# Shaping a minibinder against an archaeal SCP2 domain

The starting design was an 86-residue minibinder that laid a strand and a helix against its target, an SCP2 domain-containing protein from Archaea. All structures and outcomes here were computed rather than measured, and real binding may differ.

Target sequence: MSRLARPMIQFYTKEFFEELARRLNADAEWGKAMSSKTFRMVCSASDKKRSFLIAVAQGKVATSEASAETKADYHFEGRYESWVSLCKGEVEMERLIQQGKIRLAGSMSDVMGLMGPLNRIVLTARSFPKEF

Starting design: MEELKGGIHYFEVEFGDNEQEFEVKSLSDALKVLKFFLKENYNVDINGIIRDEDDTVVAYLEYRADKKLYEFKDADGNLLSTLPAD

Predicted complex (target, then binder):
Amino acid sequence: MSRLARPMIQFYTKEFFEELARRLNADAEWGKAMSSKTFRMVCSASDKKRSFLIAVAQGKVATSEASAETKADYHFEGRYESWVSLCKGEVEMERLIQQGKIRLAGSMSDVMGLMGPLNRIVLTARSFPKEF
Amino acid sequence: MEELKGGIHYFEVEFGDNEQEFEVKSLSDALKVLKFFLKENYNVDINGIIRDEDDTVVAYLEYRADKKLYEFKDADGNLLSTLPAD
Repeated sequence: MSRLARPMIQFYTKEFFEELARRLNADAEWGKAMSSKTFRMVCSASDKKRSFLIAVAQGKVATSEASAETKADYHFEGRYESWVSLCKGEVEMERLIQQGKIRLAGSMSDVMGLMGPLNRIVLTARSFPKEF
Repeated sequence: MEELKGGIHYFEVEFGDNEQEFEVKSLSDALKVLKFFLKENYNVDINGIIRDEDDTVVAYLEYRADKKLYEFKDADGNLLSTLPAD
């Protein structure tokens, strides 16, 4: 028996986003900061045709498979490689958007207020093991 | 026009080979978008137009190399706002 033999979480899969949500929901600082916030965002790795919804309801995070057409407040679209660079800490989200490597759809003024929460989501994604 | 009339407008920003579109409710929002992209794109011309909900162009962005600044102008060419390019 091998209780240590576990499948490696693959980046930008259902399992990855489920682990991301689990860790955010266990993060007390996230919970307090986001307790009054409700929004939906879709993250897409466009060249892999992988899209996931991150739904935040009163700070509680749920994730599910999505498409580029899924209704949401914000859409972030980029190539898988750009998302990998973000998750490895090689580049920050703001710079990827500024360079056009991740395209943003939504109100710019709303997104500016979202950068703090986005940065915490990215830091959480960086904090657990996964395979690219 | 010194300010966008009420309602939602769309600022289409072009820089290098990239193009993005943002919802803006004011010229102040459009200036924030421009400033955001200038931080990483100071070596390329940034172009753009603002359209209303009816897809009518109500303002456009022009780089003034002689002044080293960007100007937002209405459809008649009247100056609405400026932002230093550097």

On the binder's second strand, E19 and Q20 hydrogen bonded to the target's R103 and I97, while F22 rested against L104 and M108. From the binder's helix, F36 and F37 covered I97 and Q98, and E40 formed a salt bridge with R95. Throughout, residues numbered 94 or higher belong to the target, and all swaps are in the binder.

## Round 1: Positions 23 and 39

With E to H at position 23 and K to S at position 39, the design was predicted to bind more weakly. On the second strand, E23 had leaned against S107, whereas histidine only grazed that stretch. The small helix residue S39 gained a hydrogen bond to Q98, apparently too little compensation.

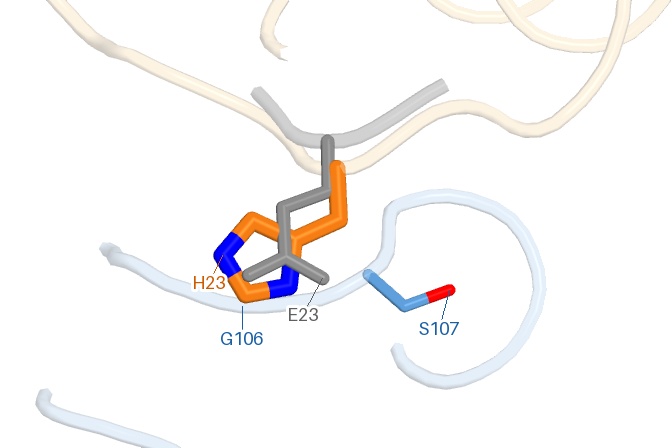
E to H at position 23 near G106 and S107, with the old side chain gray, the new one orange and target residues blue. Throughout, dashed lines are the polar contacts of just the one model drawn; only those that persist from model to model count as bonds in the text.

## Round 2: Positions 19, 20 and 37

Swapping E to A at position 19, Q to I at position 20 and F to Y at position 37 greatly reduced predicted binding. The binder could no longer be placed reliably. Isoleucine lacks the amide that let Q20 bond to the backbone of I97, a plausible cost, though any of the swaps could have contributed.

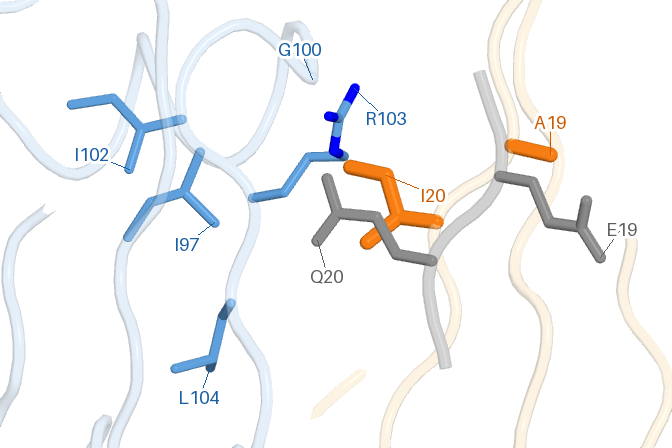
Q to I at position 20 and E to A at position 19, with I97, G100 and I102 through L104.

## Round 3: Positions 15 and 29

The predicted effect of F to L at position 15 and D to T at position 29 was negative. The first strand's F15 had lain against G100, but the smaller leucine merely brushed Q98. Although T29 settled against M108 and S109, F36 lost touch with M108.

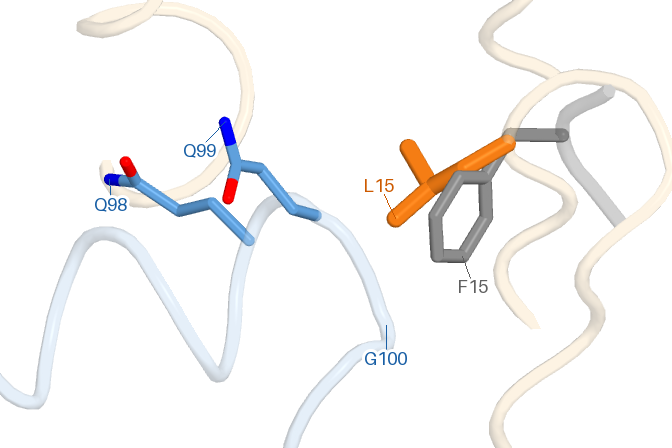
F to L at position 15 beside Q98, Q99 and G100.

## Round 4: Positions 22 and 36

Next came F to L at position 22 and F to A at position 36, and predicted binding fell sharply. No dependable binding arrangement emerged. F36 had spanned E94, I97, Q98 and M108, a surface that alanine's methyl group could hardly cover, although the strand lost a ring at the same time.

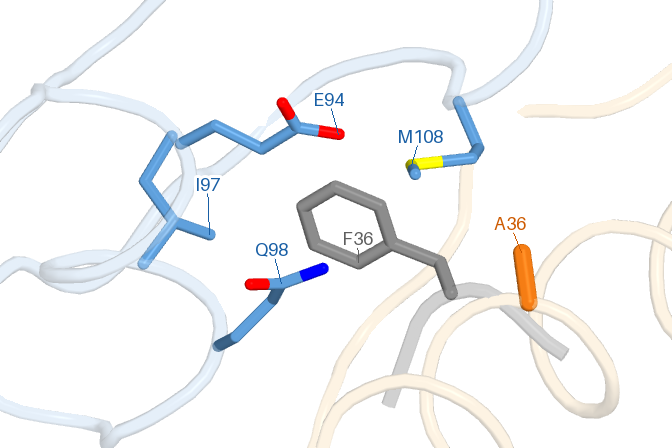
F to A at position 36, overlaid on the earlier pose with E94, I97, Q98 and M108.

## Round 5: Positions 21, 23 and 41

Predicted binding was reduced by E to R at positions 21 and 23, together with N to A at position 41. Position 21 stayed peripheral, and R23 traded contact with S107 for a backbone bond to G106. Alanine could not keep the loop residue N41's hydrogen bond to the Q98 backbone, and F15 left G100. New bonds from N18 and D29 seemingly fell short of offsetting this.

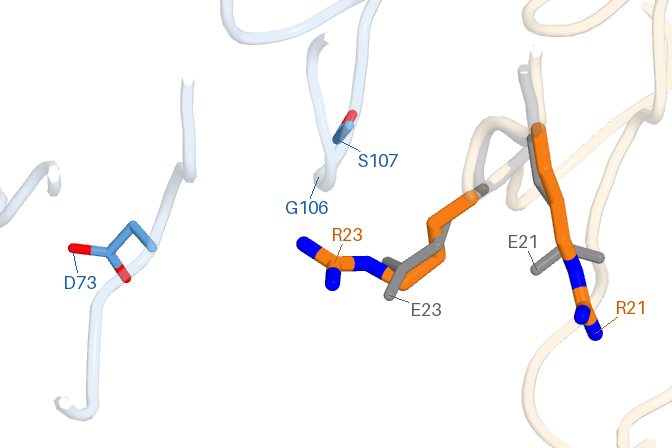
E to R at positions 21 and 23, with the target's D73, G106 and S107.

## Round 6: Positions 19 and 36

A variant with E to D at position 19 and F to Y at position 36 was predicted to bind far more weakly. Its placement on the target was uncertain. Both swaps look conservative, but aspartate shortens the side chain near R103, and tyrosine may have pushed a polar hydroxyl into the greasy patch around I97 and M108.

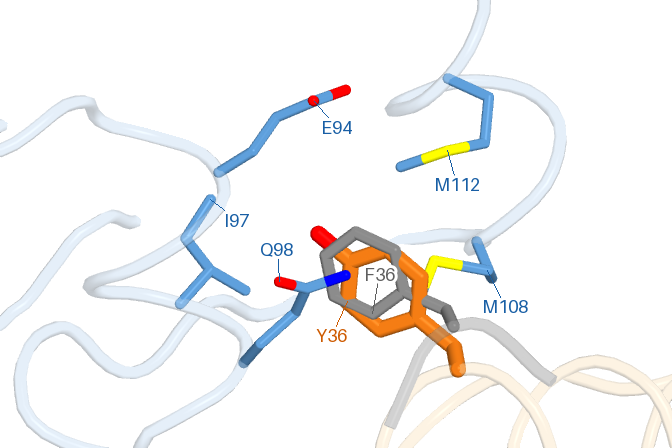
F to Y at position 36 among E94, I97, Q98, M108 and M112.

## Round 7: Positions 15 and 39

Combining F to Y at position 15 with K to A at position 39 had a negative predicted effect. Tyrosine touched Q99 and hydrogen bonded to the G100 backbone, while position 39 still only skimmed Q98. E23 lost contact with S107, but these changes do not clearly explain the decline.

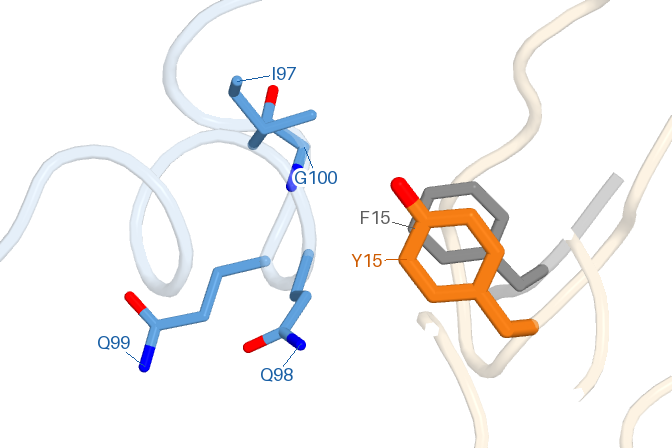
F to Y at position 15 beside I97 through G100.

## Round 8: Positions 21 and 22

With E to N at position 21 and F to V at position 22, predicted binding was improved, and this became the current lead. Valine, which favors strands, kept the ring's contacts with L104 and M108, while N21 stayed marginal. E19 exchanged its backbone bond to R103 for a salt bridge, and Q20 gained a bond to the I102 backbone. Perhaps the strand sat more snugly, though neither swap was tested alone.

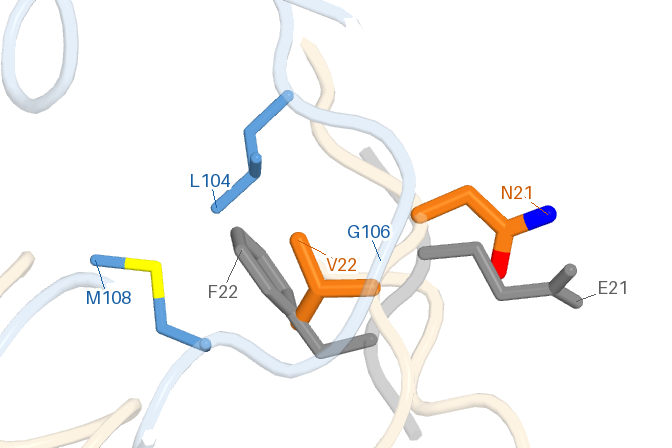
F to V at position 22 and E to N at position 21, near L104, G106 and M108.

## Round 9: Positions 1 and 29

Against the new lead, M to L at position 1 and D to E at position 29 greatly reduced predicted binding. Position 1 made no lasting target contact either way. The longer E29 kept aspartate's hydrogen bond to S109, and F37 gained contact with M108, so the contacts leave this drop unexplained.

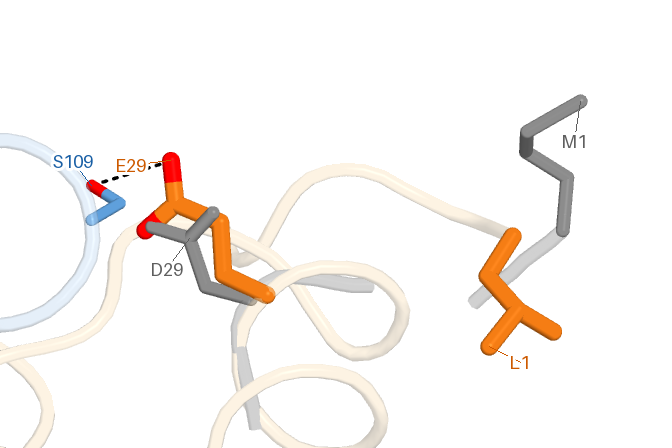
D to E at position 29 and M to L at position 1, with S109.

## Round 10: Positions 18 and 33

The design carrying N to E at position 18 and V to I at position 33 was predicted to bind more weakly. In the lead, N18 bonded to the Q99 backbone. Glutamate, which cannot donate a side-chain hydrogen bond, made only glancing contact. I33 still met M108, but E23 lost its backbone bond to that residue and F37 slipped off I97.

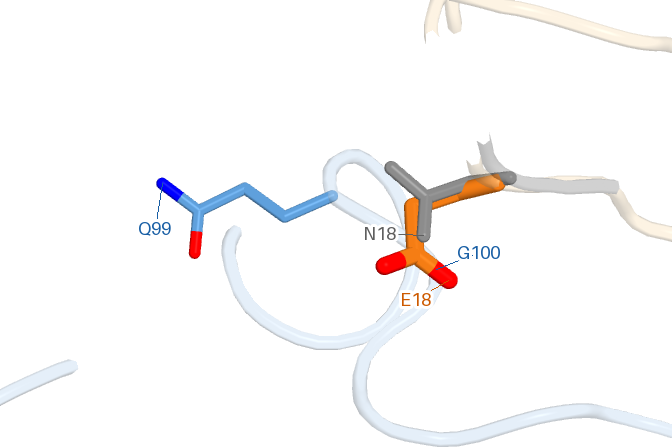
N to E at position 18 beside Q99 and G100.

## Round 11: Positions 22, 23 and 36

Predicted binding dropped steeply with V to Y at position 22, E to Y at position 23 and F to A at position 36. No convincing complex formed in the model. Alanine again replaced a ring that by now also reached M112, and two bulky tyrosines may have disturbed the strand's backbone pairing with G106 and M108.

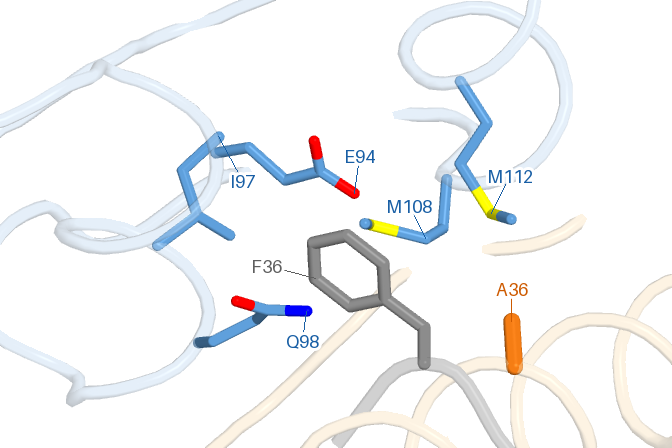
F to A at position 36, overlaid on the earlier pose with E94, I97, Q98, M108 and M112.

## Round 12: Positions 37 and 40

For F to I at position 37 and E to L at position 40, the predicted effect was strongly negative. The binder found no clear resting place. These helix swaps removed both the ring over I97 and Q98 and the charge that paired with R95, and two aliphatic side chains apparently made poor substitutes.

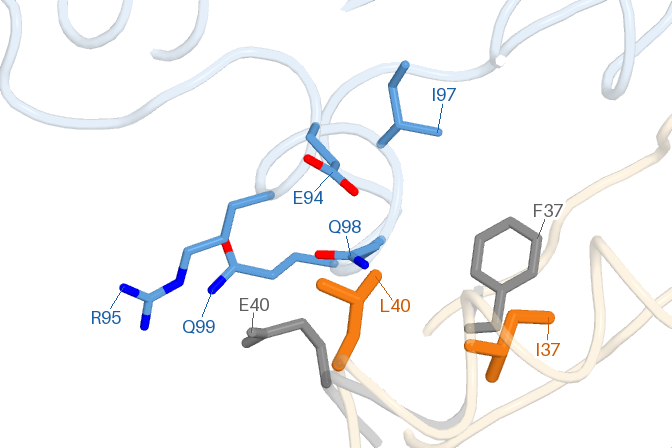
F to I at position 37 and E to L at position 40, overlaid on the earlier pose with E94, R95 and I97 through Q99.

## Round 13: Positions 37 and 40

Changing F to S at position 37 and E to D at position 40 left the design predicted to bind much more weakly. Its position was again unresolved. Serine offers little surface to cover I97, while aspartate keeps the charge but may be too short to reach R95.

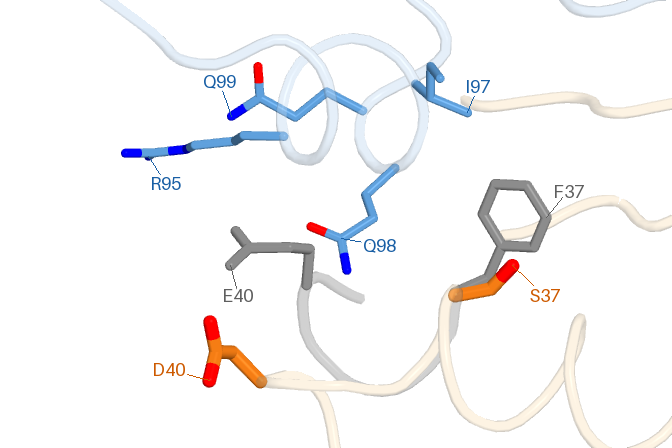
F to S at position 37 and E to D at position 40, overlaid on the earlier pose with R95 and I97 through Q99.

## Round 14: Positions 15 and 36

Predicted binding was greatly reduced by F to T at position 15 and F to L at position 36. No trustworthy pose remained. Threonine offers less surface to Q99 and G100, and leucine, though hydrophobic, may lack the breadth to span F36's patch.

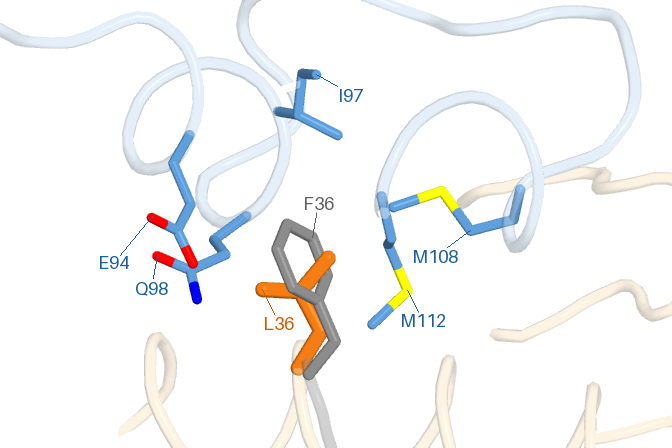
F to L at position 36, overlaid on the earlier pose with E94, I97, Q98, M108 and M112.

## Round 15: Positions 18 and 37

Pairing N to V at position 18 with F to Y at position 37 had a large negative predicted effect. Valine touched Q99 but lost asparagine's hydrogen bond, and the ring at position 37 shifted from I97 toward M108. Q20 lost its bonds to I97 and I102, and F15 left G100, suggesting that the strands had loosened their hold.

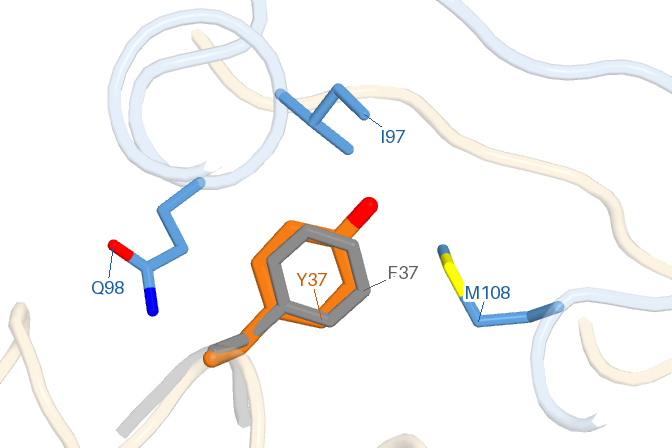
F to Y at position 37 with I97, Q98 and M108.

## Round 16: Positions 13, 15 and 43

With V to L at position 13, F to Y at position 15 and N to D at position 43, the design was predicted to bind more tightly and became the current lead. Where F15 had simply rested against Q99 and G100, tyrosine hydrogen bonded to the backbones of Q98 and G100. Positions 13 and 43 stayed clear of the target. The hydroxyl may have helped, but round 7 suggests that its value depends on the surrounding sequence.

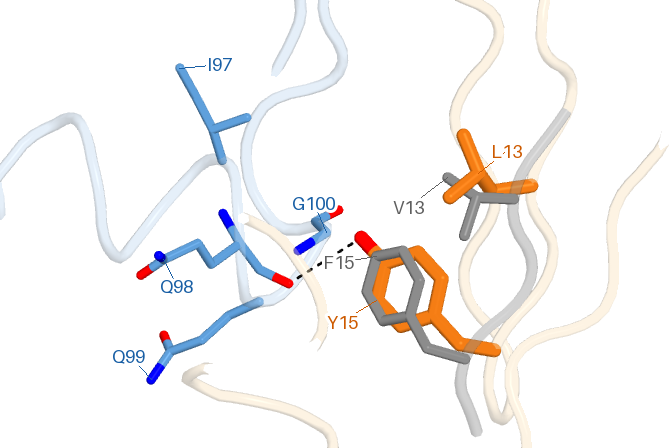
F to Y at position 15 and V to L at position 13, with I97 through G100.

## Round 17: Positions 39 and 41

After K to F at position 39 and N to G at position 41, predicted binding was much weaker. F39 lay against R95 and Q98, making more contact than lysine had. However, glycine gave up N41's bond to the Q98 backbone, and Y15 lost its bond to G100. Those polar links may have been worth more than the added surface.

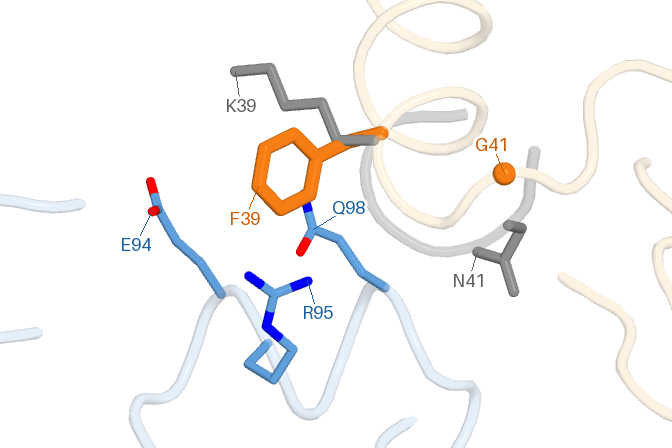
K to F at position 39 and N to G at position 41, near E94, R95 and Q98.

## Round 18: Positions 23 and 40

Swapping E to H at position 23 and E to K at position 40 sharply reduced predicted binding. H23 kept the backbone bond to G106 but lost the one to M108. K40 made a backbone bond to R95, but the salt bridge was gone, and placing like charges together probably added to the cost.

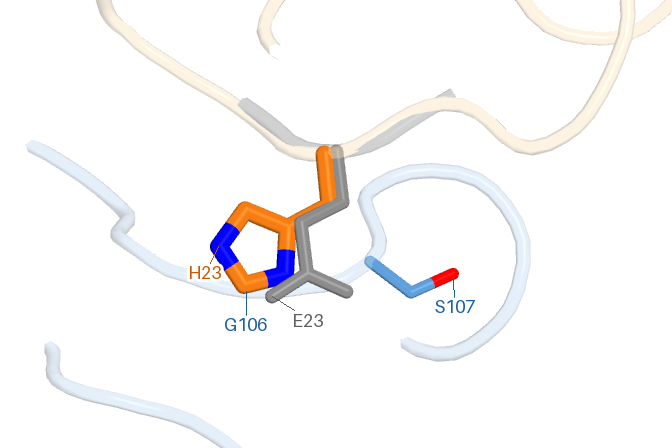
E to H at position 23 beside G106 and S107.

## Round 19: Positions 33 and 59

The predicted effect of V to T at position 33 and A to H at position 59 was positive, and both were kept. Threonine, similar in shape to valine, preserved the helix's contact with M108, and F37 now reached that methionine too. Position 59, on the fourth strand, stayed away from the target. A subtle repacking may explain the gain, but neither swap can be credited alone.

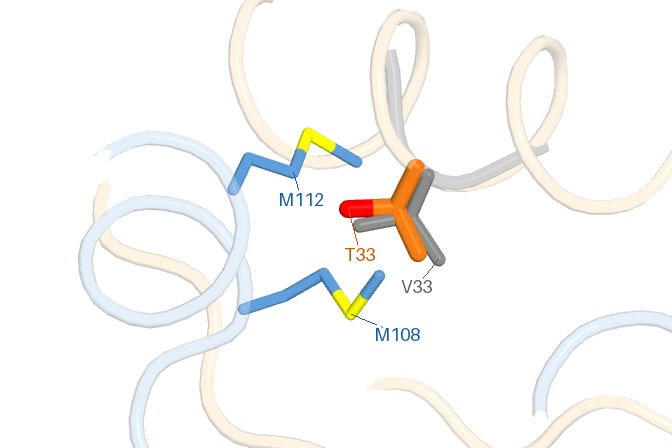
V to T at position 33 with M108 and M112.

## What this target wants

The best design combined the swaps from rounds 8, 16 and 19. It was predicted to bind far more tightly than the start, with a confidently modelled interface that also included a salt bridge from its K25 to D110.

Final design: MEELKGGIHYFELEYGDNEQNVEVKSLSDALKTLKFFLKENYDVDINGIIRDEDDTVVHYLEYRADKKLYEFKDADGNLLSTLPAD

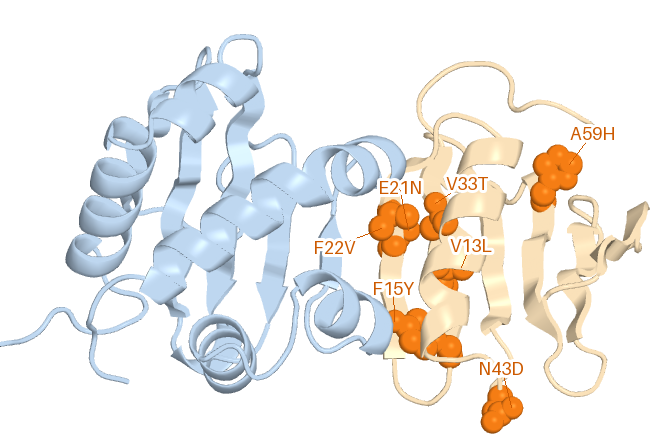
The final complex, with the target pale blue, the binder pale orange and side chains that differ from the start as orange spheres.

Since swaps always came in groups, the lessons for individual positions are inferences. The predictions favor phenylalanine at binder positions 36 and 37, covering the target's I97, Q98 and M108. Compact, branched residues sufficed beside them, with V22 against L104 and M108, and T33 against M108.

Around this core, the predictions favor side chains that hydrogen bond to the target's exposed backbone from I97 to L104: Y15, N18, Q20 and N41. E23 pairs through its own backbone with G106 and M108, while glutamates at positions 19 and 40 meet the positive charges of R103 and R95.

The changes to avoid are shrinking or adding a hydroxyl to the rings at 36 and 37, removing the amides at 18, 20 and 41, and shortening, neutralizing or reversing the charged side chains that face the target's arginines.